# Mutations in a minibinder against the ribonuclease P protein component

The target is the ribonuclease P protein component from the Bacteroidota/Chlorobiota group.

Target sequence: MAALQEQALSGGGPRGTNRLPRAFRLRRQRLIRPLFDRSRTDVGTIAKGCVRLLYRIVPRCEVGVNVPVQVGFSAGRQARRAVVRNRIRRLLRETYRLHQHPLVALFRNRSDTLTLMILYRADPAAARECIRRDLPRALQRLTEQLKNTLLEG

Starting binder sequence: DEEEERELRFLLGFLEVMGLSRPSESAADREAQLAEFLRLDADIEFDEEDEDGSPEANARRLRRVFARHRDRINAALRALQ

Co-folded model of the target and the binder:
Amino acid sequence: MAALQEQALSGGGPRGTNRLPRAFRLRRQRLIRPLFDRSRTDVGTIAKGCVRLLYRIVPRCEVGVNVPVQVGFSAGRQARRAVVRNRIRRLLRETYRLHQHPLVALFRNRSDTLTLMILYRADPAAARECIRRDLPRALQRLTEQLKNTLLEG
Amino acid sequence: DEEEERELRFLLGFLEVMGLSRPSESAADREAQLAEFLRLDADIEFDEEDEDGSPEANARRLRRVFARHRDRINAALRALQ
Repeated sequence: MAALQEQALSGGGPRGTNRLPRAFRLRRQRLIRPLFDRSRTDVGTIAKGCVRLLYRIVPRCEVGVNVPVQVGFSAGRQARRAVVRNRIRRLLRETYRLHQHPLVALFRNRSDTLTLMILYRADPAAARECIRRDLPRALQRLTEQLKNTLLEG
Repeated sequence: DEEEERELRFLLGFLEVMGLSRPSESAADREAQLAEFLRLDADIEFDEEDEDGSPEANARRLRRVFARHRDRINAALRALQ
């Protein structure tokens, strides 16, 4: 039991323990870099405690795969060692995977994809507790805001 | 050129979002700023087959933008203060 939990946390590398399929990963520069362009009017942001979300709705033909959401993860500026950054990204990815479903459901039957970057913005030592507390709340807030926008449109 | 302007906009937005908002005042400051940027940019997992090139090519391109656009980067960062 403990070995499986530790293996899931420590073995969060790209292939053997990644339970978020590659098609759902936001990895293309063309899709990621616009999220950081502050001159764009089609990029949204949500900040909740230790996490920040950047998001944009993109036609599926521009994404190149038929998925409702593509998500990327960043450990933020404070973690300097690669091992620590990788651990933070794994914590973000696993927490997102467990809480993704309401957000994914909004886009399942649409012709567009939600592109989403999740950034950790706090002390690396606090990452486990902060991410598990704040990311689900940030995702809930994003889901609620998008429900209102999509229903009104 | 349009590609370089696109890279500059990305760089400025990235610095703002990640909290790298201080203008550089010396060559040492610029080296430190660039080193931190490259570390954080490498934190983002890009596909190696992206049409914009490999992570190494991307880093070289961004290093070039940093070098060529020092004054514009500093001016934009001061405006954000």

Every statement about binding rests on a prediction for the interface, with structures and outcomes alike computed rather than measured.

## Helix 2 and positions outside the interface

In trial 1, L40W scores below the parent, here the starting design. Binder L40, in helix 2, rests against target R77, whereas tryptophan lies against target F36 and G76 and hydrogen-bonds to S74. Neighbouring binder R39 loses its hydrogen bond to the target A79 backbone, so the larger ring may disturb the fit along this target loop.

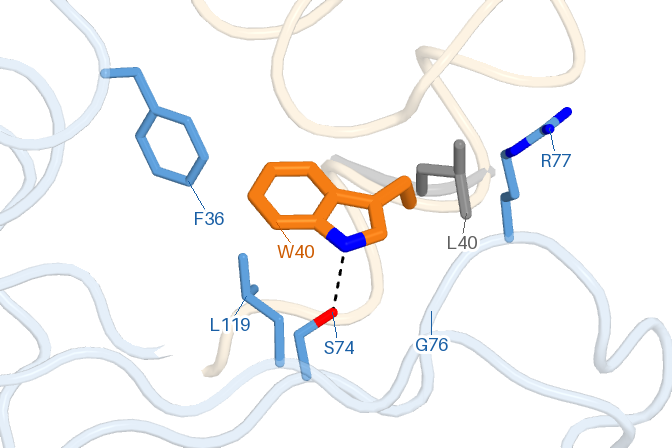
L40W beside target F36, S74, G76 and R77, with the old side chain gray, the new one orange and target residues blue. Dashes in these pictures mark polar contacts in a single prediction; the text follows the consensus of the predictions, so the two can differ.

Trial 2 combines S24P and L40E, and predicted binding is greatly reduced. Binder S24 is a loop residue with no stable target contact. Glutamate at position 40 might seem suited to target R77, but the variant cannot be placed reliably, and neither mutation can be blamed individually.

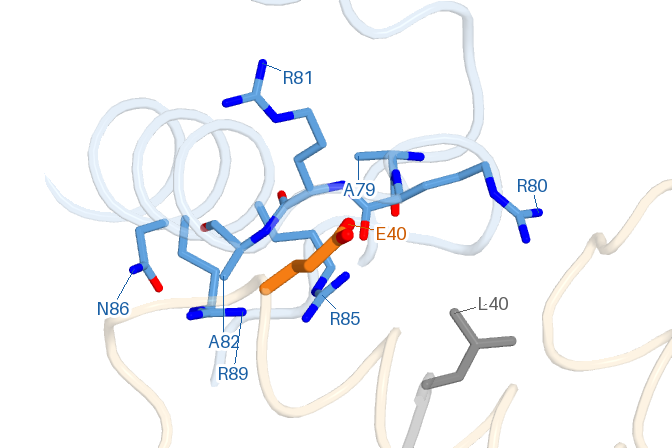
L40E, overlaid on the parent's pose, near target R80, R85 and R89.

With H69M in trial 3, the modelled interface deteriorates sharply. Binder H69, in helix 3, has no consistent target partner, and the variant's placement is uncertain. Contacts do not explain this result.

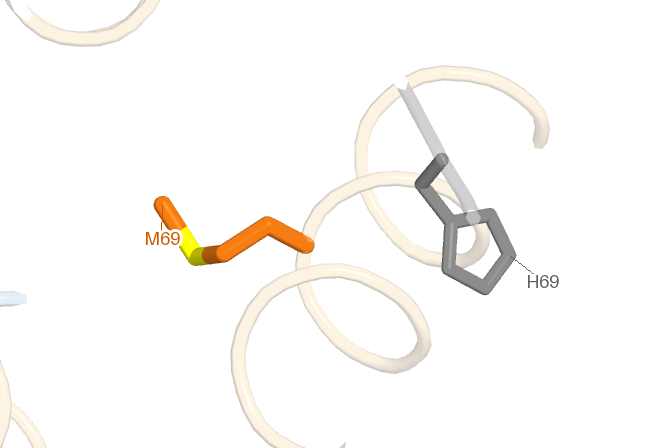
H69M, overlaid on the parent's pose, with no target residue near enough to draw.

## Helix 1 and the acidic loop

Trial 4 introduces R9D and V17A, both in helix 1, and scores far below the parent. Binder R9 forms a salt bridge with target D37, which aspartate turns into a meeting of like charges. Binder V17 nestles against target F36, L54 and L119; alanine reaches only F36 of these, although its backbone still bonds to target R121. Both charge repulsion and lost nonpolar packing plausibly contribute.

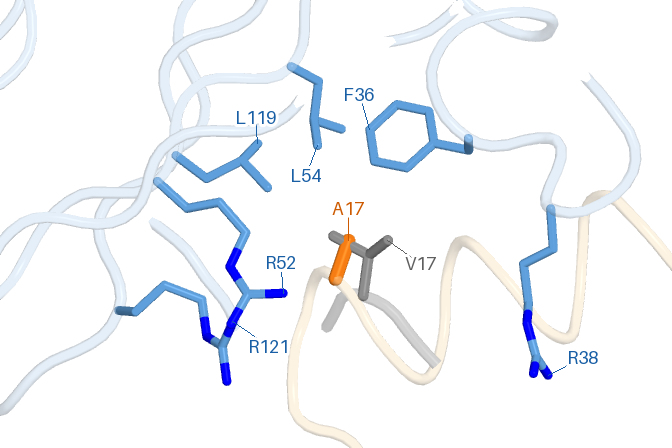
V17A among target F36, L54, L119 and R121.

E7W and E51I, in trial 5, strongly reduce predicted binding. In the parent, binder E7 in helix 1 only grazes target R33, while E51, in the acidic loop after helix 2, forms salt bridges with target R28 and R30. Removing two acids near a basic surface is a possible cause, but no dependable pose is available to check it.

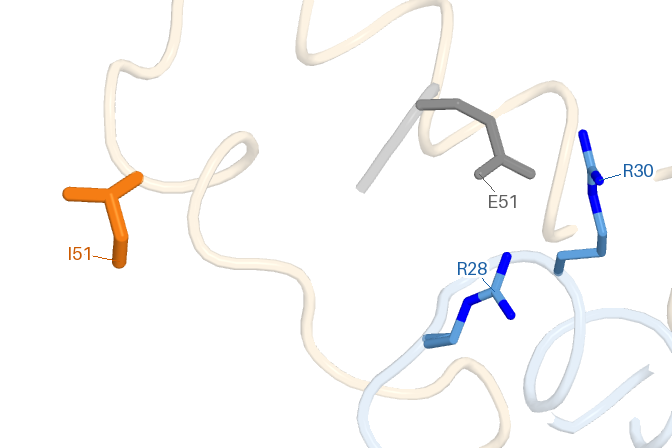
E51I, overlaid on the parent's pose, beside target R28 and R30.

Trial 6 tests V17Q alone, and the design scores far below the parent. The binder no longer docks with confidence. Valine's partners, target F36, L54 and L119, form a hydrophobic patch that probably accommodates a polar amide poorly.

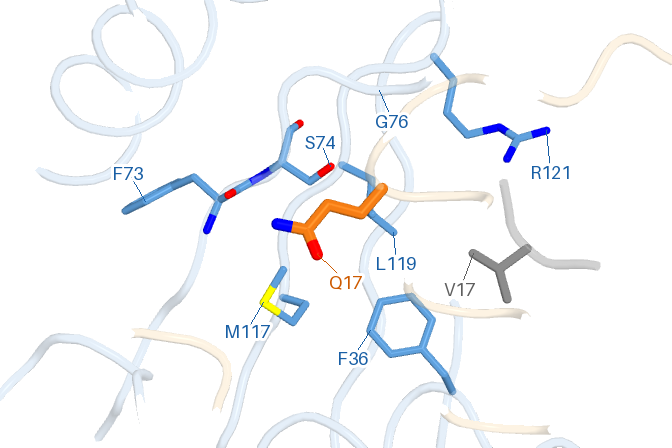
V17Q, overlaid on the parent's pose, near target F36, M117, L119 and R121.

In trial 7, E45L reduces predicted binding. Binder E45, in the acidic loop, forms salt bridges with target R25, R27 and R89, whereas leucine merely brushes target R27 and I32. The bridge from binder D41 to target R33 also disappears. Lost charge pairing is the likely cost.

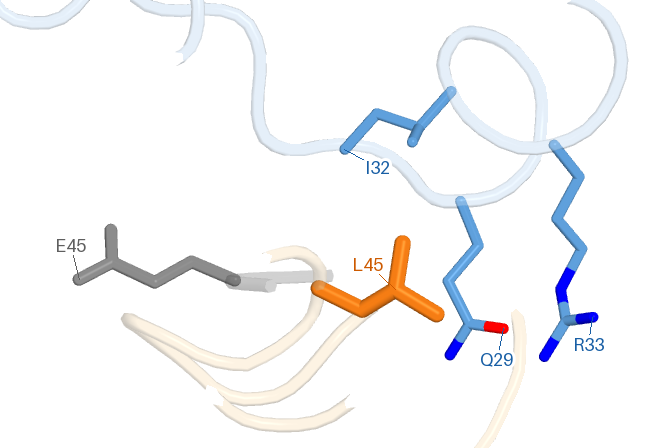
E45L near target Q29, I32 and R33, with the parent overlaid on the new pose.

Trial 8 pairs L40I with E45W, and the modelled interface deteriorates. Binder I40 preserves the contact with target R77. Binder W45 settles against target I32 without the former salt bridges, while adjacent F46 loses its packing against target Q29 and I32. The contacts point toward position 45, as in trial 7, though L40I may contribute.

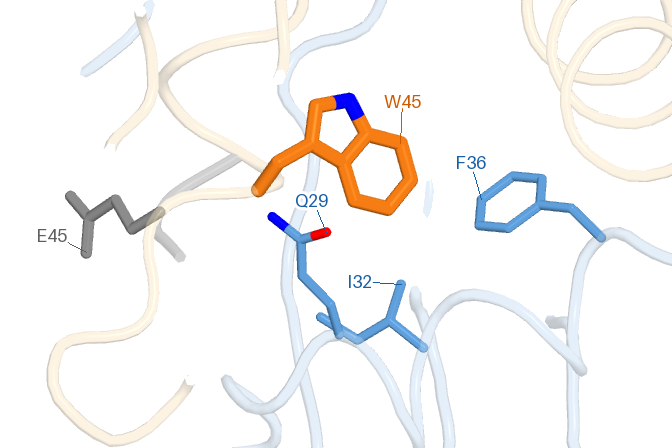
E45W near target Q29, I32 and F36, with the parent overlaid on the new pose.

After G13E and L62Q in trial 9, predicted binding is much reduced. Binder G13 in helix 1 lightly touches target F36 and R38, and binder L62 in helix 3 just reaches target R33. The variant has no trustworthy pose. Glutamate could crowd the interface, or glutamine could weaken the binder's own packing, but both ideas are conjecture.

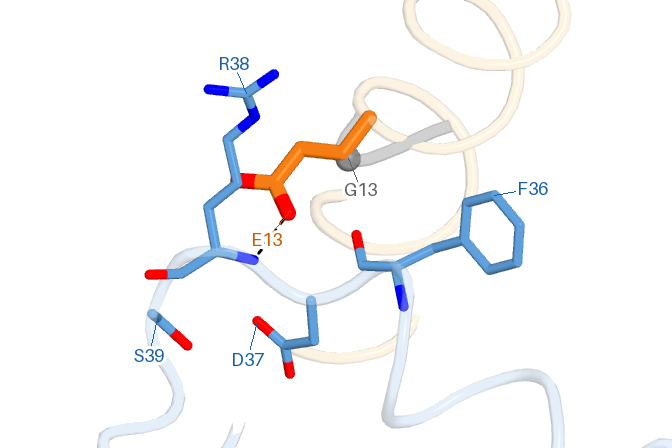
G13E beside target F36, D37, R38 and S39.

Trial 10 combines V17I and D52E, and the modelled interface improves. Binder I17 remains against target F36 and L54 and adds R38, while giving up the L119 contact and the backbone hydrogen bond to R121. In the binder loop, D52 scarcely reaches target Q29 and R30, but the longer E52 lies against Q29 and hydrogen-bonds to the R30 backbone. Both mutations add reach while preserving chemistry, which may improve the fit, although their effects are not separated. This variant becomes the parent.

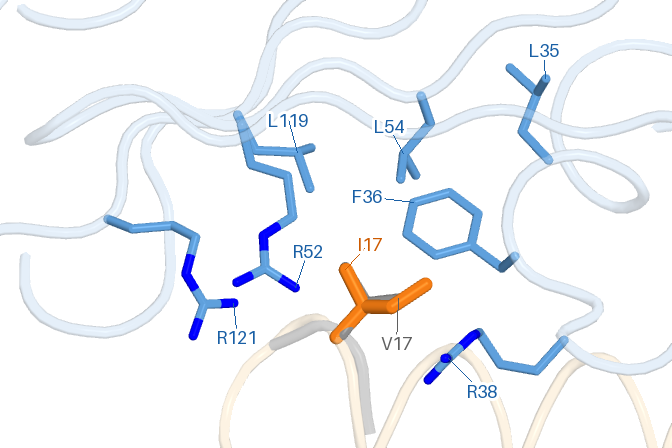
V17I among target F36, R38, L54 and L119.

## Charged contacts and the interface periphery

In trial 11, E36K scores below the new parent. Binder E36, in helix 2, forms salt bridges with target R77 and R80, and lysine instead places a positive charge near R80. Binder R39 also loses hydrogen bonds to the backbone of target R77 and A79. Contacts gained elsewhere apparently fail to offset the charge reversal.

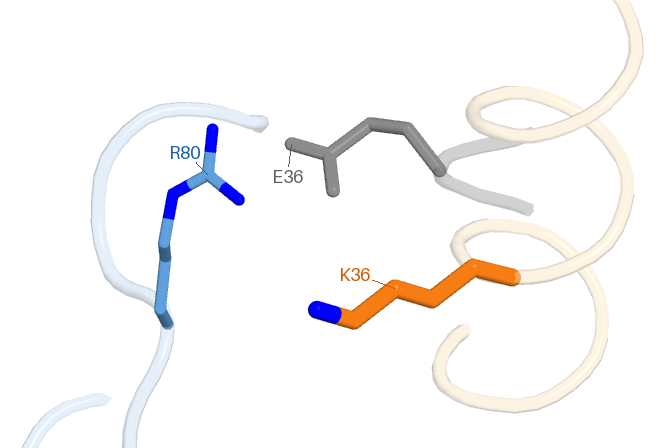
E36K near target R80, with the parent overlaid on the new pose.

Trial 12 makes R22L and the reversion E52D, and predicted binding is reduced. Binder loop position 22 has no lasting target contact with either side chain. Binder D52 keeps the glutamate's contacts and even adds a salt bridge to target R30, while binder E36 loses its bridge to target R77. The local contacts do not explain the decline, and the accompanying R22L prevents a clean comparison of the two acids.

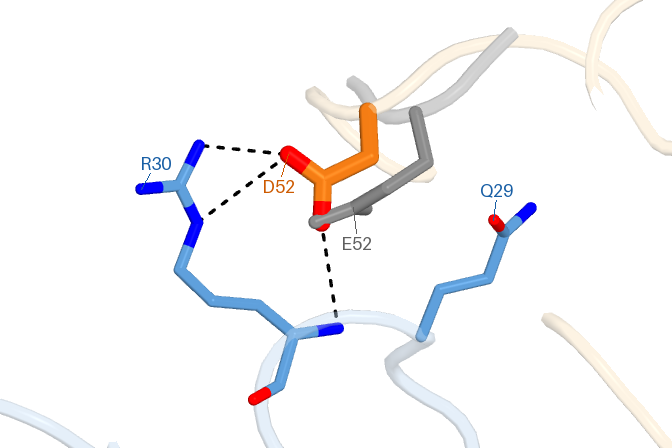
E52D beside target Q29 and R30.

With P23I and E31Q in trial 13, the modelled interface deteriorates. Neither binder position, in a loop and helix 2 respectively, steadily engages the target before or after. The backbone hydrogen bond from binder G19 to target R77 is lost, perhaps because replacing proline alters the loop that carries G19.

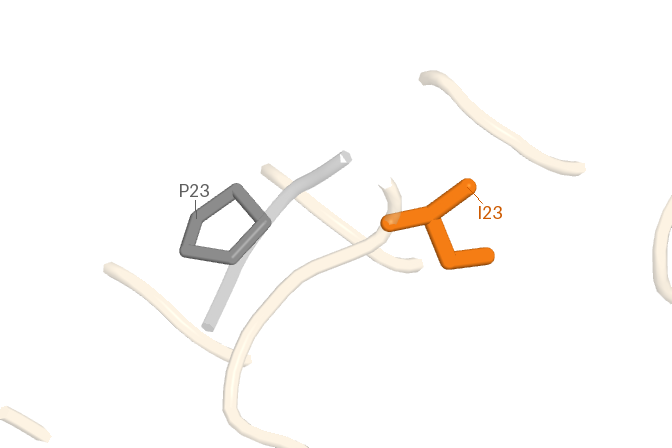
P23I, with the parent overlaid on the new pose and no target residue near enough to draw.

D43Q and R61Y, in trial 14, score below the parent. Binder D43, at the end of helix 2, forms a salt bridge with target R85. Glutamine stays against R85 but exchanges that bridge for hydrogen bonds with target G76 and R89. In helix 3, binder Y61 removes a positive charge near target R33 without making a stable contact. Binder M18 and L20 also lose their packing against target G76 and R77, and together the losses seem to outweigh any relief from repulsion.

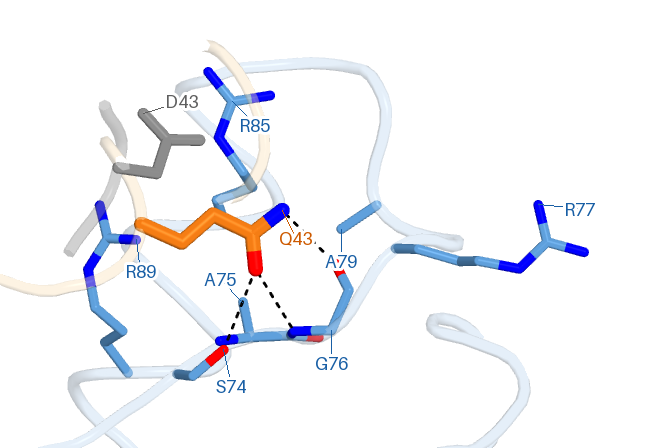
D43Q near target G76, R85 and R89.

Trial 15 tests E45D, which reduces predicted binding. In this parent, binder E45 only skims target R25, L26, R27 and I32, whereas aspartate makes a salt bridge and a backbone hydrogen bond with R27. These local gains do not account for the outcome. The bridge from binder D41 to target R33 is lost, as with leucine and tryptophan here, suggesting that position 45 influences how the neighbouring segment sits.

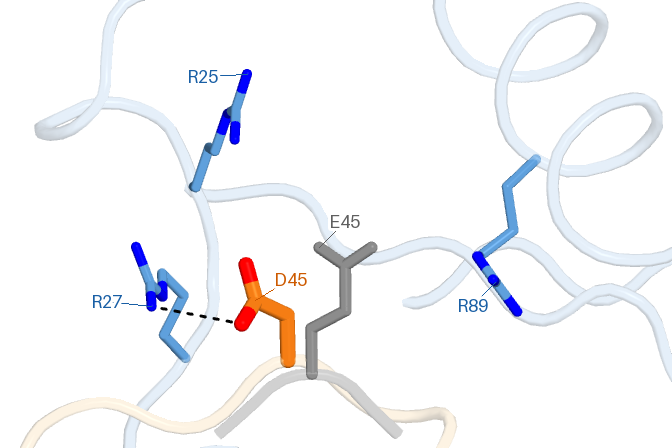
E45D beside target R25, R27 and R89.

## Nonpolar positions of helix 1

Trial 16 introduces I17A and R61H, and the modelled interface deteriorates markedly. Binder A17 retains target F36 and regains the backbone bond to R121, but no longer reaches R38 or L54. Binder H61 removes the like-charge approach to target R33 and finds no steady partner. As in trial 4, alanine appears too small for the patch, although it is accompanied by another mutation both times.

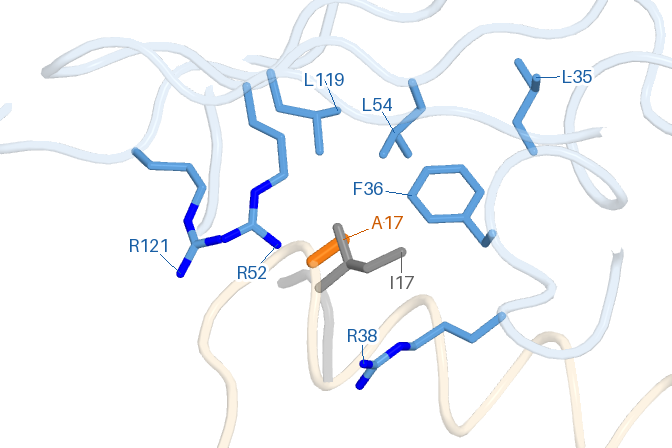
I17A among target F36, R38, L54 and R121.

In trial 17, L11A scores above the parent and is carried forward. Binder position 11 lies in helix 1 and makes no stable target contact as either leucine or alanine. Its contacts therefore offer no explanation, though an indirect effect on helix packing is possible.

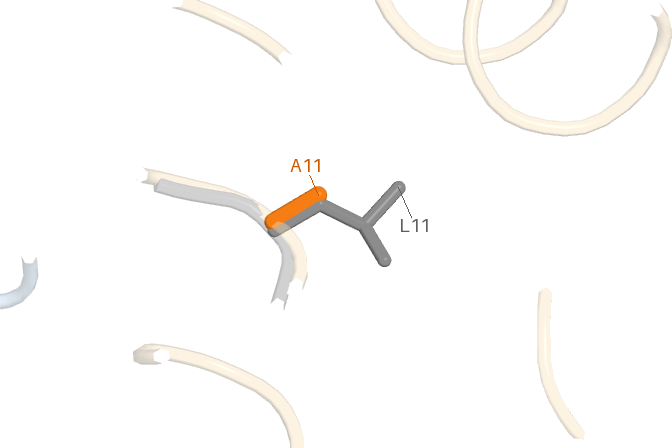
L11A, with no target residue near enough to draw.

## The interface as a whole

The best design carries L11A, V17I and D52E. It scores far above the starting design, and its interface is predicted with confidence.

Final binder sequence: DEEEERELRFALGFLEIMGLSRPSESAADREAQLAEFLRLDADIEFDEEDEEGSPEANARRLRRVFARHRDRINAALRALQ

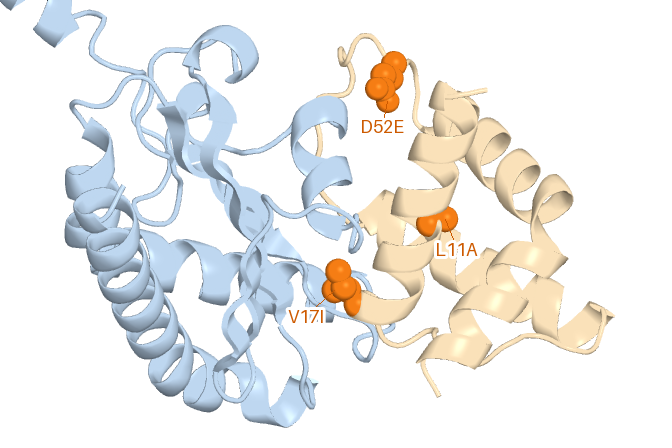
The whole final complex, with the target pale blue, the binder pale orange and side chains that differ from the start as orange spheres.

The predictions favor a nonpolar centre built around target F36, supplied by binder F10, F14, I17 and I44. Position 17 is best served by a branched hydrophobic residue that also reaches target L54, with isoleucine in the best design. Alongside, binder M18, L20 and L40 cover target G76 and R77, and leucine is preferred to tryptophan at position 40.

Around this centre, the predictions favor acids facing the target's arginines. In the final model, binder E36 pairs with target R77 and R80, D43 with R85 and R89, E7 and D41 with R33, E16 with R38, and E52 with R30. Binder R9 supplies the opposite charge for target D37. Glutamate is also preferred at binder position 45, despite having no firm contact in that model.

The predictions disfavor small or polar residues at binder position 17, charge reversals at salt bridges, and hydrophobic replacements for the loop acids. They also argue against treating positions outside the interface as neutral, since mutations there move predicted binding in both directions.